# Shaping an antibody against a helical surface of profilin

The surface our binder covers is mostly helical. It runs along the N-terminal helix of profilin, an actin-binding protein, and takes in part of the C-terminal helix and a nearby loop.

Here is the target: MNQIQVLLHTALIDSGHIEKCGLLIRDTSEIKTTSVGYKLEQSDVDTLVNAFNQPTALRKKGLYFNEVYYTCIRADNESIYAKENNRGLILIKTKVYILFGTFNDRMNPAIAIEAIEKLGDYFKAKEQQ

And here is our starting antibody Fv: VH: EVQLVQSGAEVKKPGSSVKVSCKASGGTFTYAGTSWVRQAPGQGLEWMGVIYSYEGVTNYAQKFQGRVTITADESTSTAYMELSSLRSEDTAVYYCARRGLNKGGKFEDYWGQGTLVTVSS VL: NFMLTQPHSVSESPGKTVTISCTRSSGDIGILSVQWYQQRPGSAPTTVIYENSNRASGVPDRFSGSIDSSSNSASLTISGLKTEDEADYYCQSIDIDTLRFVFGGGTKLTVL

Modelled complex:
């Protein structure tokens, strides 16, 4: 049983406002886990892990992820919010991880962002111990 | 419209098992968890467990570990809860519940109508 | 494991405001969201608040939910009370370490 996968579902998928999500290891660009049924290509993993390393390119060019071009709406050192029409991509950087989630046009972005930020805060707090 | 419809009331003897079904209609909840919650007469709500039907991943309340089995059949959109070694204190209404988006894109929790299970000699 | 403690009963007059508390015994409340359910006699529960403060579909805006981190509690507030609000109310949260769900003991709201 993958307890982190159940955590992603419980915190994010079950909110009703995250469509797909995952947890990536920053230092190795490896997938820790994803939501069920999500095939995440290594090139997309690399894009997400490197997004925080090139903030100028991120702000100017956005992100090409999962065959969708997302425009950066907001970015700081620990979070990125990007959008393509009514679809969105949210990234949270922690010490060890990149936590990410997507939402579609039927979902409420504010609720999606809050859910993933709270889970990000949980990982950050756990890393401080 | 999304509905959860449960199987009918049951009368069981102590020591036997019961299996309650919960069929979802009007949408898909493949990646949403289906929880089972019971309510003894005059008592509050008690969580029993959850299944994420995509690979049969389950998590049970410690109290029911070893006695409860929650399963799902994705082809029929039906979840099942089986409780074994029944005792009189297992007399309760058993509910299934799950979250999903309706046809209008609104987030809702859906509860089944409840299934009364009576355990008596 | 943790407990969610609610008052056994509350009462208030029509048109007034009531607040039902839900205090978590250990660990931070609200990290894995708090839900609030309404149950009328003889009926299945229905969700009124999800994700700490968001109203479920069809729930009037006189229902609101909040988190108070300093008291480690959640609250359901019902303003403009109506006789139809008379019901049992349950809070629910999740233990992030075990992913087990926990219900509060329930509160009977009487509207006099």
């Amino acid at each position: 049983m993958n307890q982190i996968q159940v955590l992603l579902h419980t915190a994010l998928i079950d909110s009703g406002h995250i469509e797909k999500c995952g947890l990536l290891i920053r230092d190795t660009s490896e997938i820790k886990t994803t939501s069920v049924g999500y095939k995440l290509e290594q090139s997309d993993v690399d894009t997400l892990v490197n997004a925080f390393n090139q903030p100028t390119a991120l702000r100017k060019k956005g992100l090409y992820f999962n065959e969708v071009y997302y425009t950066c709406i907001r970015a700081d050192n620990e979070s990125i919010y990007a959008k393509e029409n009514n679809r969105g991509l949210i990234l949270i950087k922690t010490k060890v991880y990149i936590l990410f989630g997507t939402f579609n046009d039927r979902m409420n972005p504010a609720i999606a962002i809050e859910a993933i930020e709270k889970l990000g805060d949980y990982f950050k707090a756990k890393e401080q111990q | 419209e999304v509905q959860l419809v449960q199987s009918g009331a049951e009368v069981k003897k102590p020591g036997s098992s019961v299996k309650v079904s919960c069929k979802a209609s009007g949408g898909t909840f493949t990646y949403a968890g289906t929880s089972w919650v019971r309510q003894a007469p005059g008592q509050g709500l008690e969580w029993m467990g959850v299944i994420y039907s995509y690979e049969g991943v389950t998590n049970y309340a410690q109290k029911f570990q070893g006695r409860v089995t929650i399963t799902a059949d994705e082809s029929t959109s039906t979840a099942y809860m089986e409780l074994s070694s029944l005792r009189s204190e297992d007399t309760a209404v058993y509910y299934c519940a799950r979250r999903g988006l309706n046809k209008g894109g609104k987030f809702e929790d859906y509860w089944g109508q409840g299934t009364l299970v009576t355990v008596s000699s | 494991n943790f407990m969610l403690t609610q008052p056994h009963s509350v009462s208030e007059s029509p048109g007034k405001t009531v607040t039902i508390s839900c205090t978590r015994s250990s660990g931070d409340i609200g990290i894995l969201s708090v839900q609030w359910y309404q149950q009328r006699p003889g009926s299945a529960p229905t969700t009124v608040i999800y994700e700490n403060s968001n109203r479920a579909s069809g729930v009037p805006d006189r229902f609101s939910g909040s988190i108070d981190s300093s008291s480690n509690s959640a609250s359901l507030t019902i303003s403009g009370l109506k006789t139809e609000d008379e019901a049992d109310y349950y809070c629910q949260s999740i233990d992030i370490d075990t992913l087990r769900f926990v219900f509060g003991g329930g509160t009977k709201l009487t509207v006099l």

H: marks the binder's heavy chain and L: its light chain, while residues without a prefix belong to the target. Numbering is sequential along each chain. Every structure I describe is a computed prediction, and every outcome is calculated from its interface rather than measured. Each design edits the parent sequence, meaning the best one so far.

## 1. Design L:L32H

We begin in CDR-L1, replacing L:Leu32, which rests on the target's Ala11, with histidine. The predicted verdict on L:L32H is a severely impaired binder. No reliable binding pose emerges, so I can only suggest that a polar ring suits this small nonpolar spot poorly.

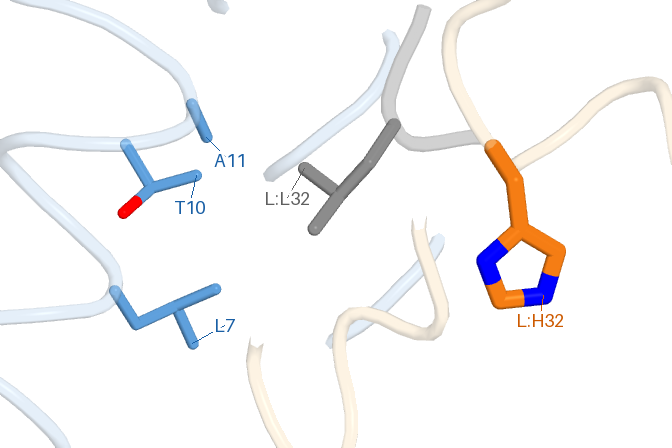
L:L32H beside target Leu7, Thr10 and Ala11, with the old side chain gray, the new one orange and target residues blue. The close-ups each come from a single predicted structure, whose polar contacts are dashed; some don't hold up in repeat predictions, and the text doesn't count them.

## 2. Design H:F107Y

In CDR-H3, H:Phe107 lies against Gly16, and tyrosine adds a hydroxyl to its ring. H:F107Y makes predicted binding essentially no different. The ring stays on Gly16, and H:Arg99 now packs against Asp14. The hydroxyl apparently adds little, and we keep the parent sequence.

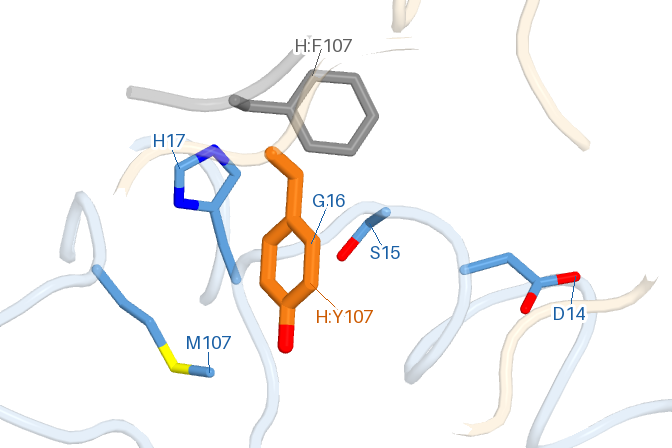
H:F107Y with target Asp14, Ser15, Gly16 and His17.

## 3. Design H:R99L

In the same loop, H:Arg99 hydrogen-bonds to the backbone of Asp14. My reading of the prediction is that H:R99L greatly weakens binding. The antibody adopts a different pose, with the leucine against Asn2. A leucine side chain cannot donate a hydrogen bond, so the edit may remove a polar anchor.

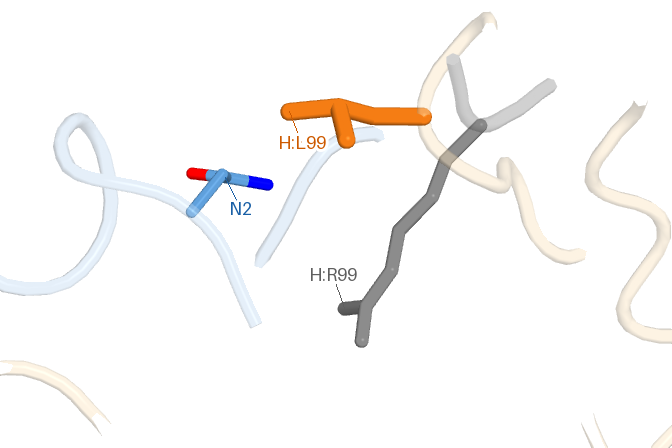
H:R99L with target Asn2, the old binder laid onto the new pose.

## 4. Design L:L32V

Now L:Leu32, the residue on Ala11, becomes valine. Where L:L32V is made, predicted affinity falls steeply, and the binder cannot be placed with confidence. Valine is nonpolar but shorter, so together with histidine it suggests that leucine's reach and shape matter here.

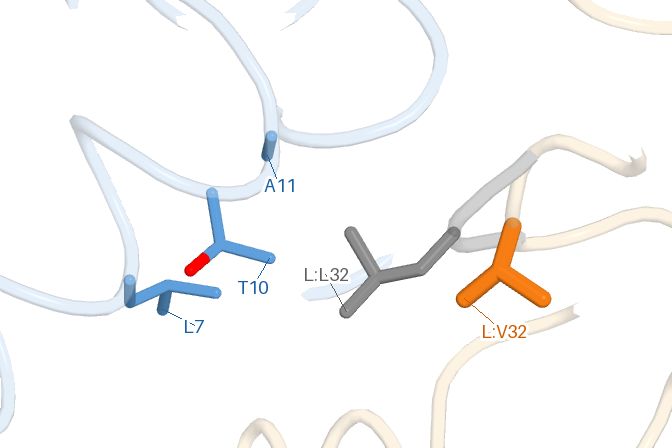
L:L32V with target Leu7, Thr10 and Ala11.

## 5. Design L:N54V

Over in CDR-L2, L:Asn54 touches Ile111, and valine takes its place. For L:N54V, the computed verdict is an improved binder. Valine meets the same Ile111, and a hydrocarbon is plausibly a better neighbor for it than an amide. We carry this edit forward.

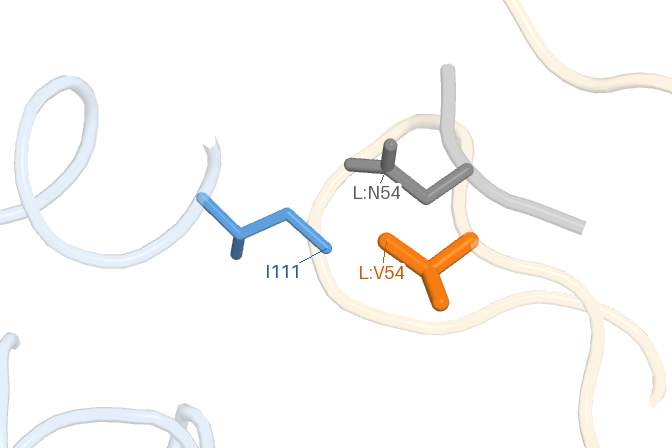
L:N54V with target Ile111.

## 6. Design L:T98A

L:Thr98, in CDR-L3, only grazes Gln3, and we trim it to alanine. L:T98A makes predicted binding much weaker. Alanine has no consistent target contact, and L:Leu32 loses a contact with Leu7, although L:Asp97 gains a hydrogen bond to Tyr122 and a salt bridge to Lys126. These shifts hardly explain so large a loss; perhaps threonine supports the loop's shape.

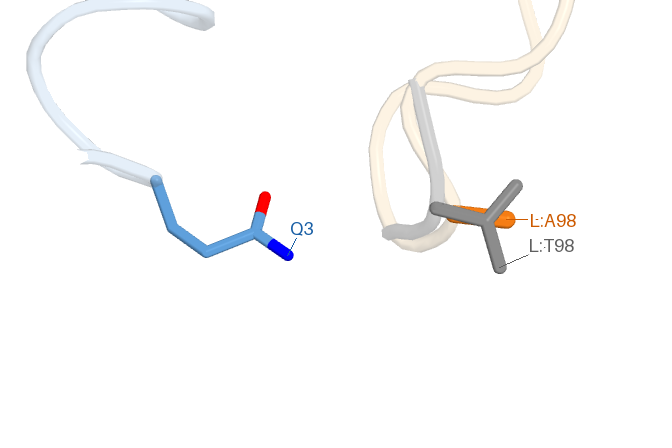
L:T98A with target Gln3.

## 7. Design L:L99F

Next door, L:Leu99 sits against Gln3, Val6 and Leu7. From the modelling, I expect that L:L99F weakens binding. Phenylalanine keeps those partners, while H:Glu55 reaches Met1 and L:Leu32 leaves Leu7. The larger ring may disturb how the light chain sits on the helix.

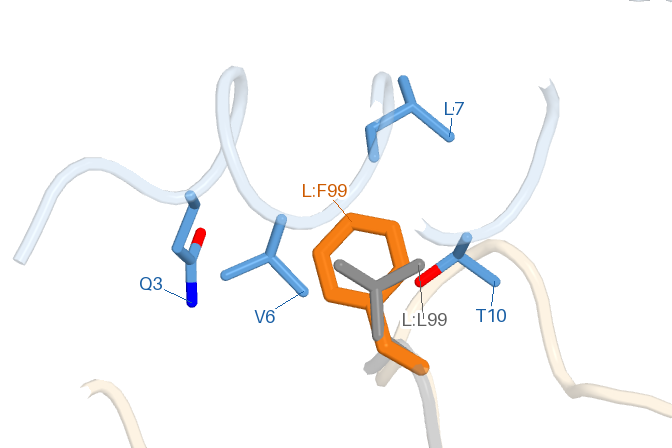
L:L99F with target Gln3, Val6, Leu7 and Thr10.

## 8. Design L:I96F

Still in CDR-L3, L:Ile96 spans the two helices, touching Leu7 and Tyr122. With L:I96F in place, computed affinity slips. Yet the ring adds Ala11 and Leu119, and L:Asp97 gains bonds to Tyr122 and Lys126. Notice that L:Leu32 loses both Leu7 and Ala11: the phenylalanine seems to win its contacts at a neighbor's expense.

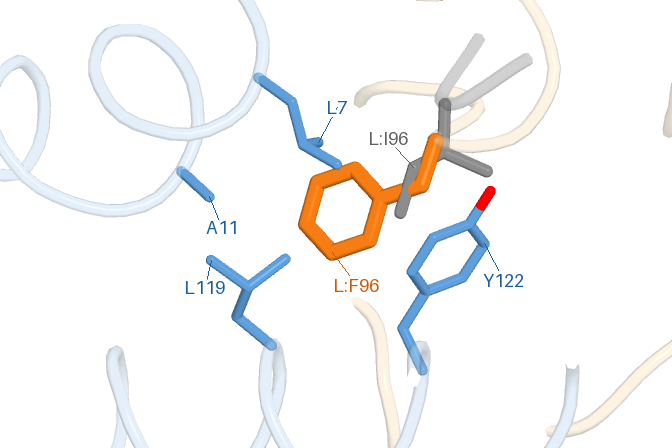
L:I96F with target Leu7, Ala11, Leu119 and Tyr122.

## 9. Design H:V57Y

In CDR-H2, H:Val57 touches Met1 at the target's very tip, and it becomes tyrosine. The modelled verdict on H:V57Y is an improved binder. The ring lies on Gln3 and Val6, H:Tyr31 gains His9, and H:Glu55 gains Gln5 and Val6. Fuller coverage of the helix probably outweighs losing the L:Tyr50 hydrogen bond to His17 and the L:Val54 contact with Ile111. This edit joins the parent sequence.

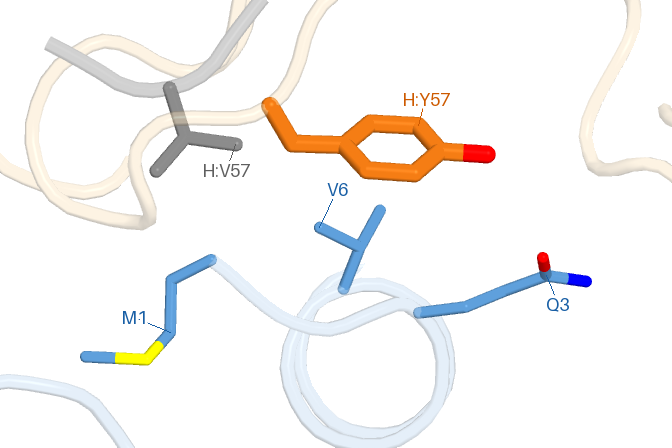
H:V57Y with target Met1, Gln3 and Val6.

## 10. Design H:G56E

The adjacent H:Gly56 has no lasting contact with the target. H:G56E makes predicted binding neither clearly stronger nor weaker. The glutamate hydrogen-bonds to Asn2, but through its own backbone, so the added side chain seems to contribute little. Glycine stays.

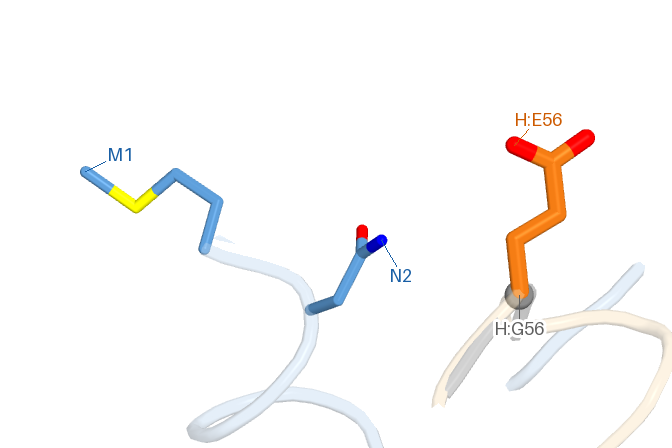
H:G56E with target Met1 and Asn2.

## 11. Design L:L99Q

We return to L:Leu99, on Gln3, Val6 and Leu7, and try glutamine. My expectation from the computation is that L:L99Q weakens binding sharply. Glutamine retains Val6 and Leu7 but loses Gln3, and some heavy-chain contacts shift from the helix toward Met1. An amide is probably costly to bury here. Taken with phenylalanine, this suggests a need for both leucine's size and its nonpolar character.

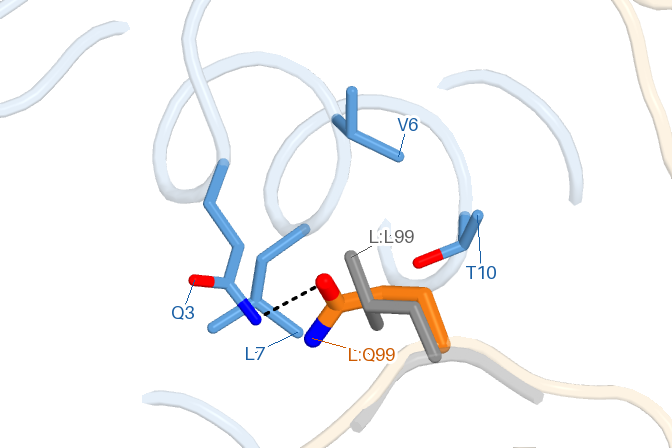
L:L99Q with target Gln3, Val6, Leu7 and Thr10.

## 12. Design H:E55N

H:Glu55, in CDR-H2, leans on Gln5, Val6 and Val36; asparagine is shorter and neutral. Where H:E55N is made, predicted affinity climbs. H:Asn55 forms backbone-mediated hydrogen bonds with Asn2 and also bonds to Gln5, which H:Tyr54 now touches. This network likely more than repays the loss of the H:Arg99 bond to the Asp14 backbone and the H:Phe107 contact with Gly16. We keep the edit.

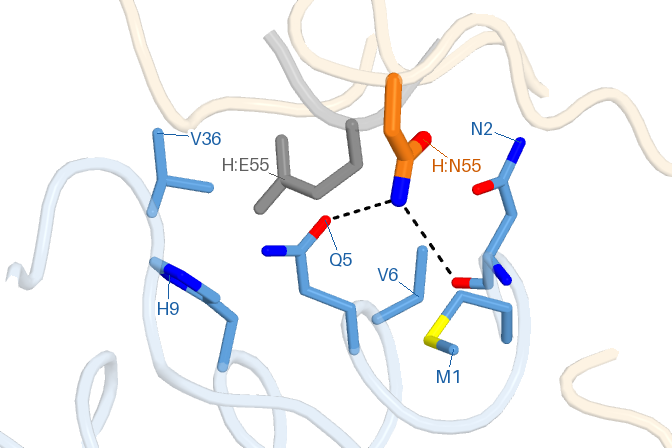
H:E55N with target Asn2, Gln5, Val6 and Val36.

## 13. Design L:I96F

In the updated parent sequence, L:Ile96 still touches Leu7 and Tyr122, and phenylalanine is tried again. The predicted verdict is an impaired binder. The ring again adds Ala11 and Leu119, and CDR-H3 recovers its earlier contacts. L:Leu32 gains a backbone hydrogen bond to Lys118 but comes off Thr10 and Ala11, which again points to competition for space.

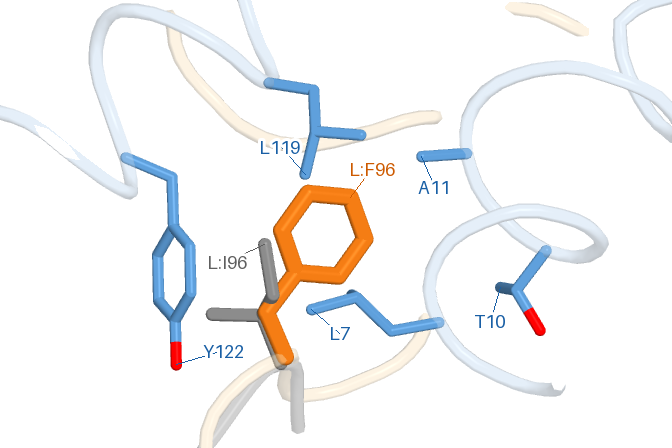
L:I96F with target Leu7, Thr10, Ala11, Leu119 and Tyr122.

## 14. Design H:Y52L

H:Tyr52, in CDR-H2, rests on Val6, and we exchange it for leucine. H:Y52L makes modelled binding far weaker. Leucine still touches Val6, but H:Asn55 loses its hydrogen bonds with Asn2, and H:Tyr54 leaves Gln5. I infer that the tyrosine helps hold this loop in position against the helix.

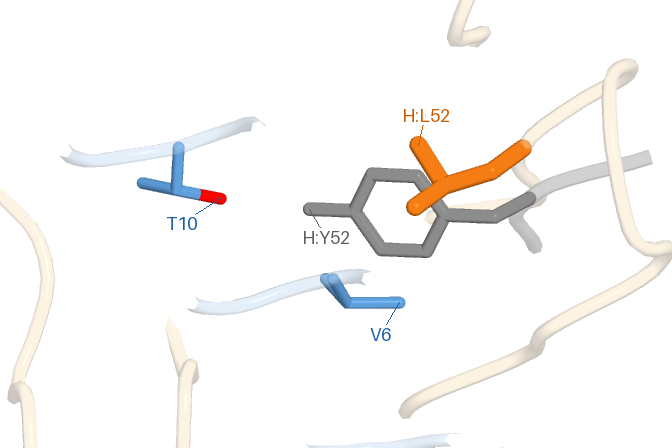
H:Y52L with target Val6 and Thr10.

## 15. Design L:I31D

In CDR-L1, L:Ile31 contacts Tyr122, and aspartate puts a charge there. My reading is that L:I31D leaves predicted binding about unchanged. Aspartate finds no stable partner on the target, which suggests that the isoleucine's contact is dispensable. The parent sequence stands.

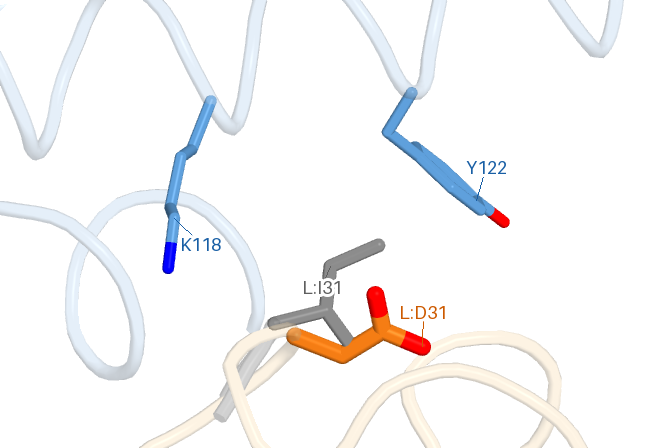
L:I31D with target Lys118 and Tyr122.

## What this surface asks of a binder

The best design combines L:N54V, H:V57Y and H:E55N. It is predicted to bind far better than the start, with a confidently modelled interface.

Here is its sequence: VH: EVQLVQSGAEVKKPGSSVKVSCKASGGTFTYAGTSWVRQAPGQGLEWMGVIYSYNGYTNYAQKFQGRVTITADESTSTAYMELSSLRSEDTAVYYCARRGLNKGGKFEDYWGQGTLVTVSS VL: NFMLTQPHSVSESPGKTVTISCTRSSGDIGILSVQWYQQRPGSAPTTVIYENSVRASGVPDRFSGSIDSSSNSASLTISGLKTEDEADYYCQSIDIDTLRFVFGGGTKLTVL

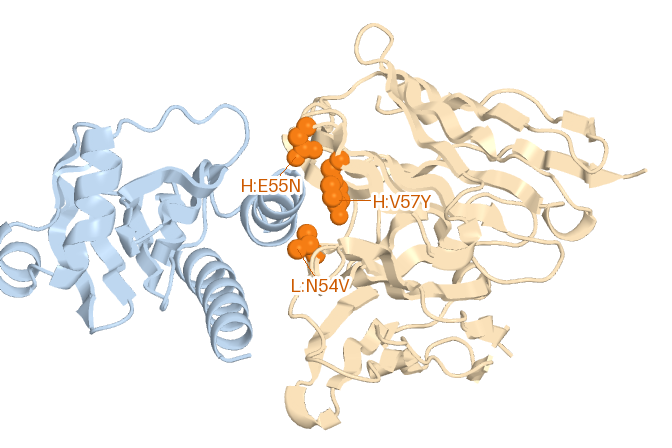
The final complex, with the target pale blue, the binder pale orange and the side chains changed by L:N54V, H:V57Y and H:E55N as orange spheres.

Over the target's Val6, Leu7 and Ala11, the predictions favor closely fitted aliphatic side chains: L:Leu32, L:Ile96 and L:Leu99. At the start of that helix, they favor the rings of H:Tyr52 and H:Tyr57 on Val6, with neutral H:Asn55 hydrogen-bonding to Asn2 and Gln5. At its other end, they favor keeping the positive H:Arg99, which forms a salt bridge with Asp14 in the final model. They also prefer valine to asparagine at L:54, although its Ile111 contact does not persist.

The edits tried at H:56, H:107 and L:31 make little computed difference. What the predictions advise against is putting phenylalanine at L:96 or L:99, putting polar groups at L:32 or L:99, and shortening L:Leu32. They also argue for leaving H:Tyr52 and L:Thr98 alone, since a residue with modest target contact may still hold its neighbors in place.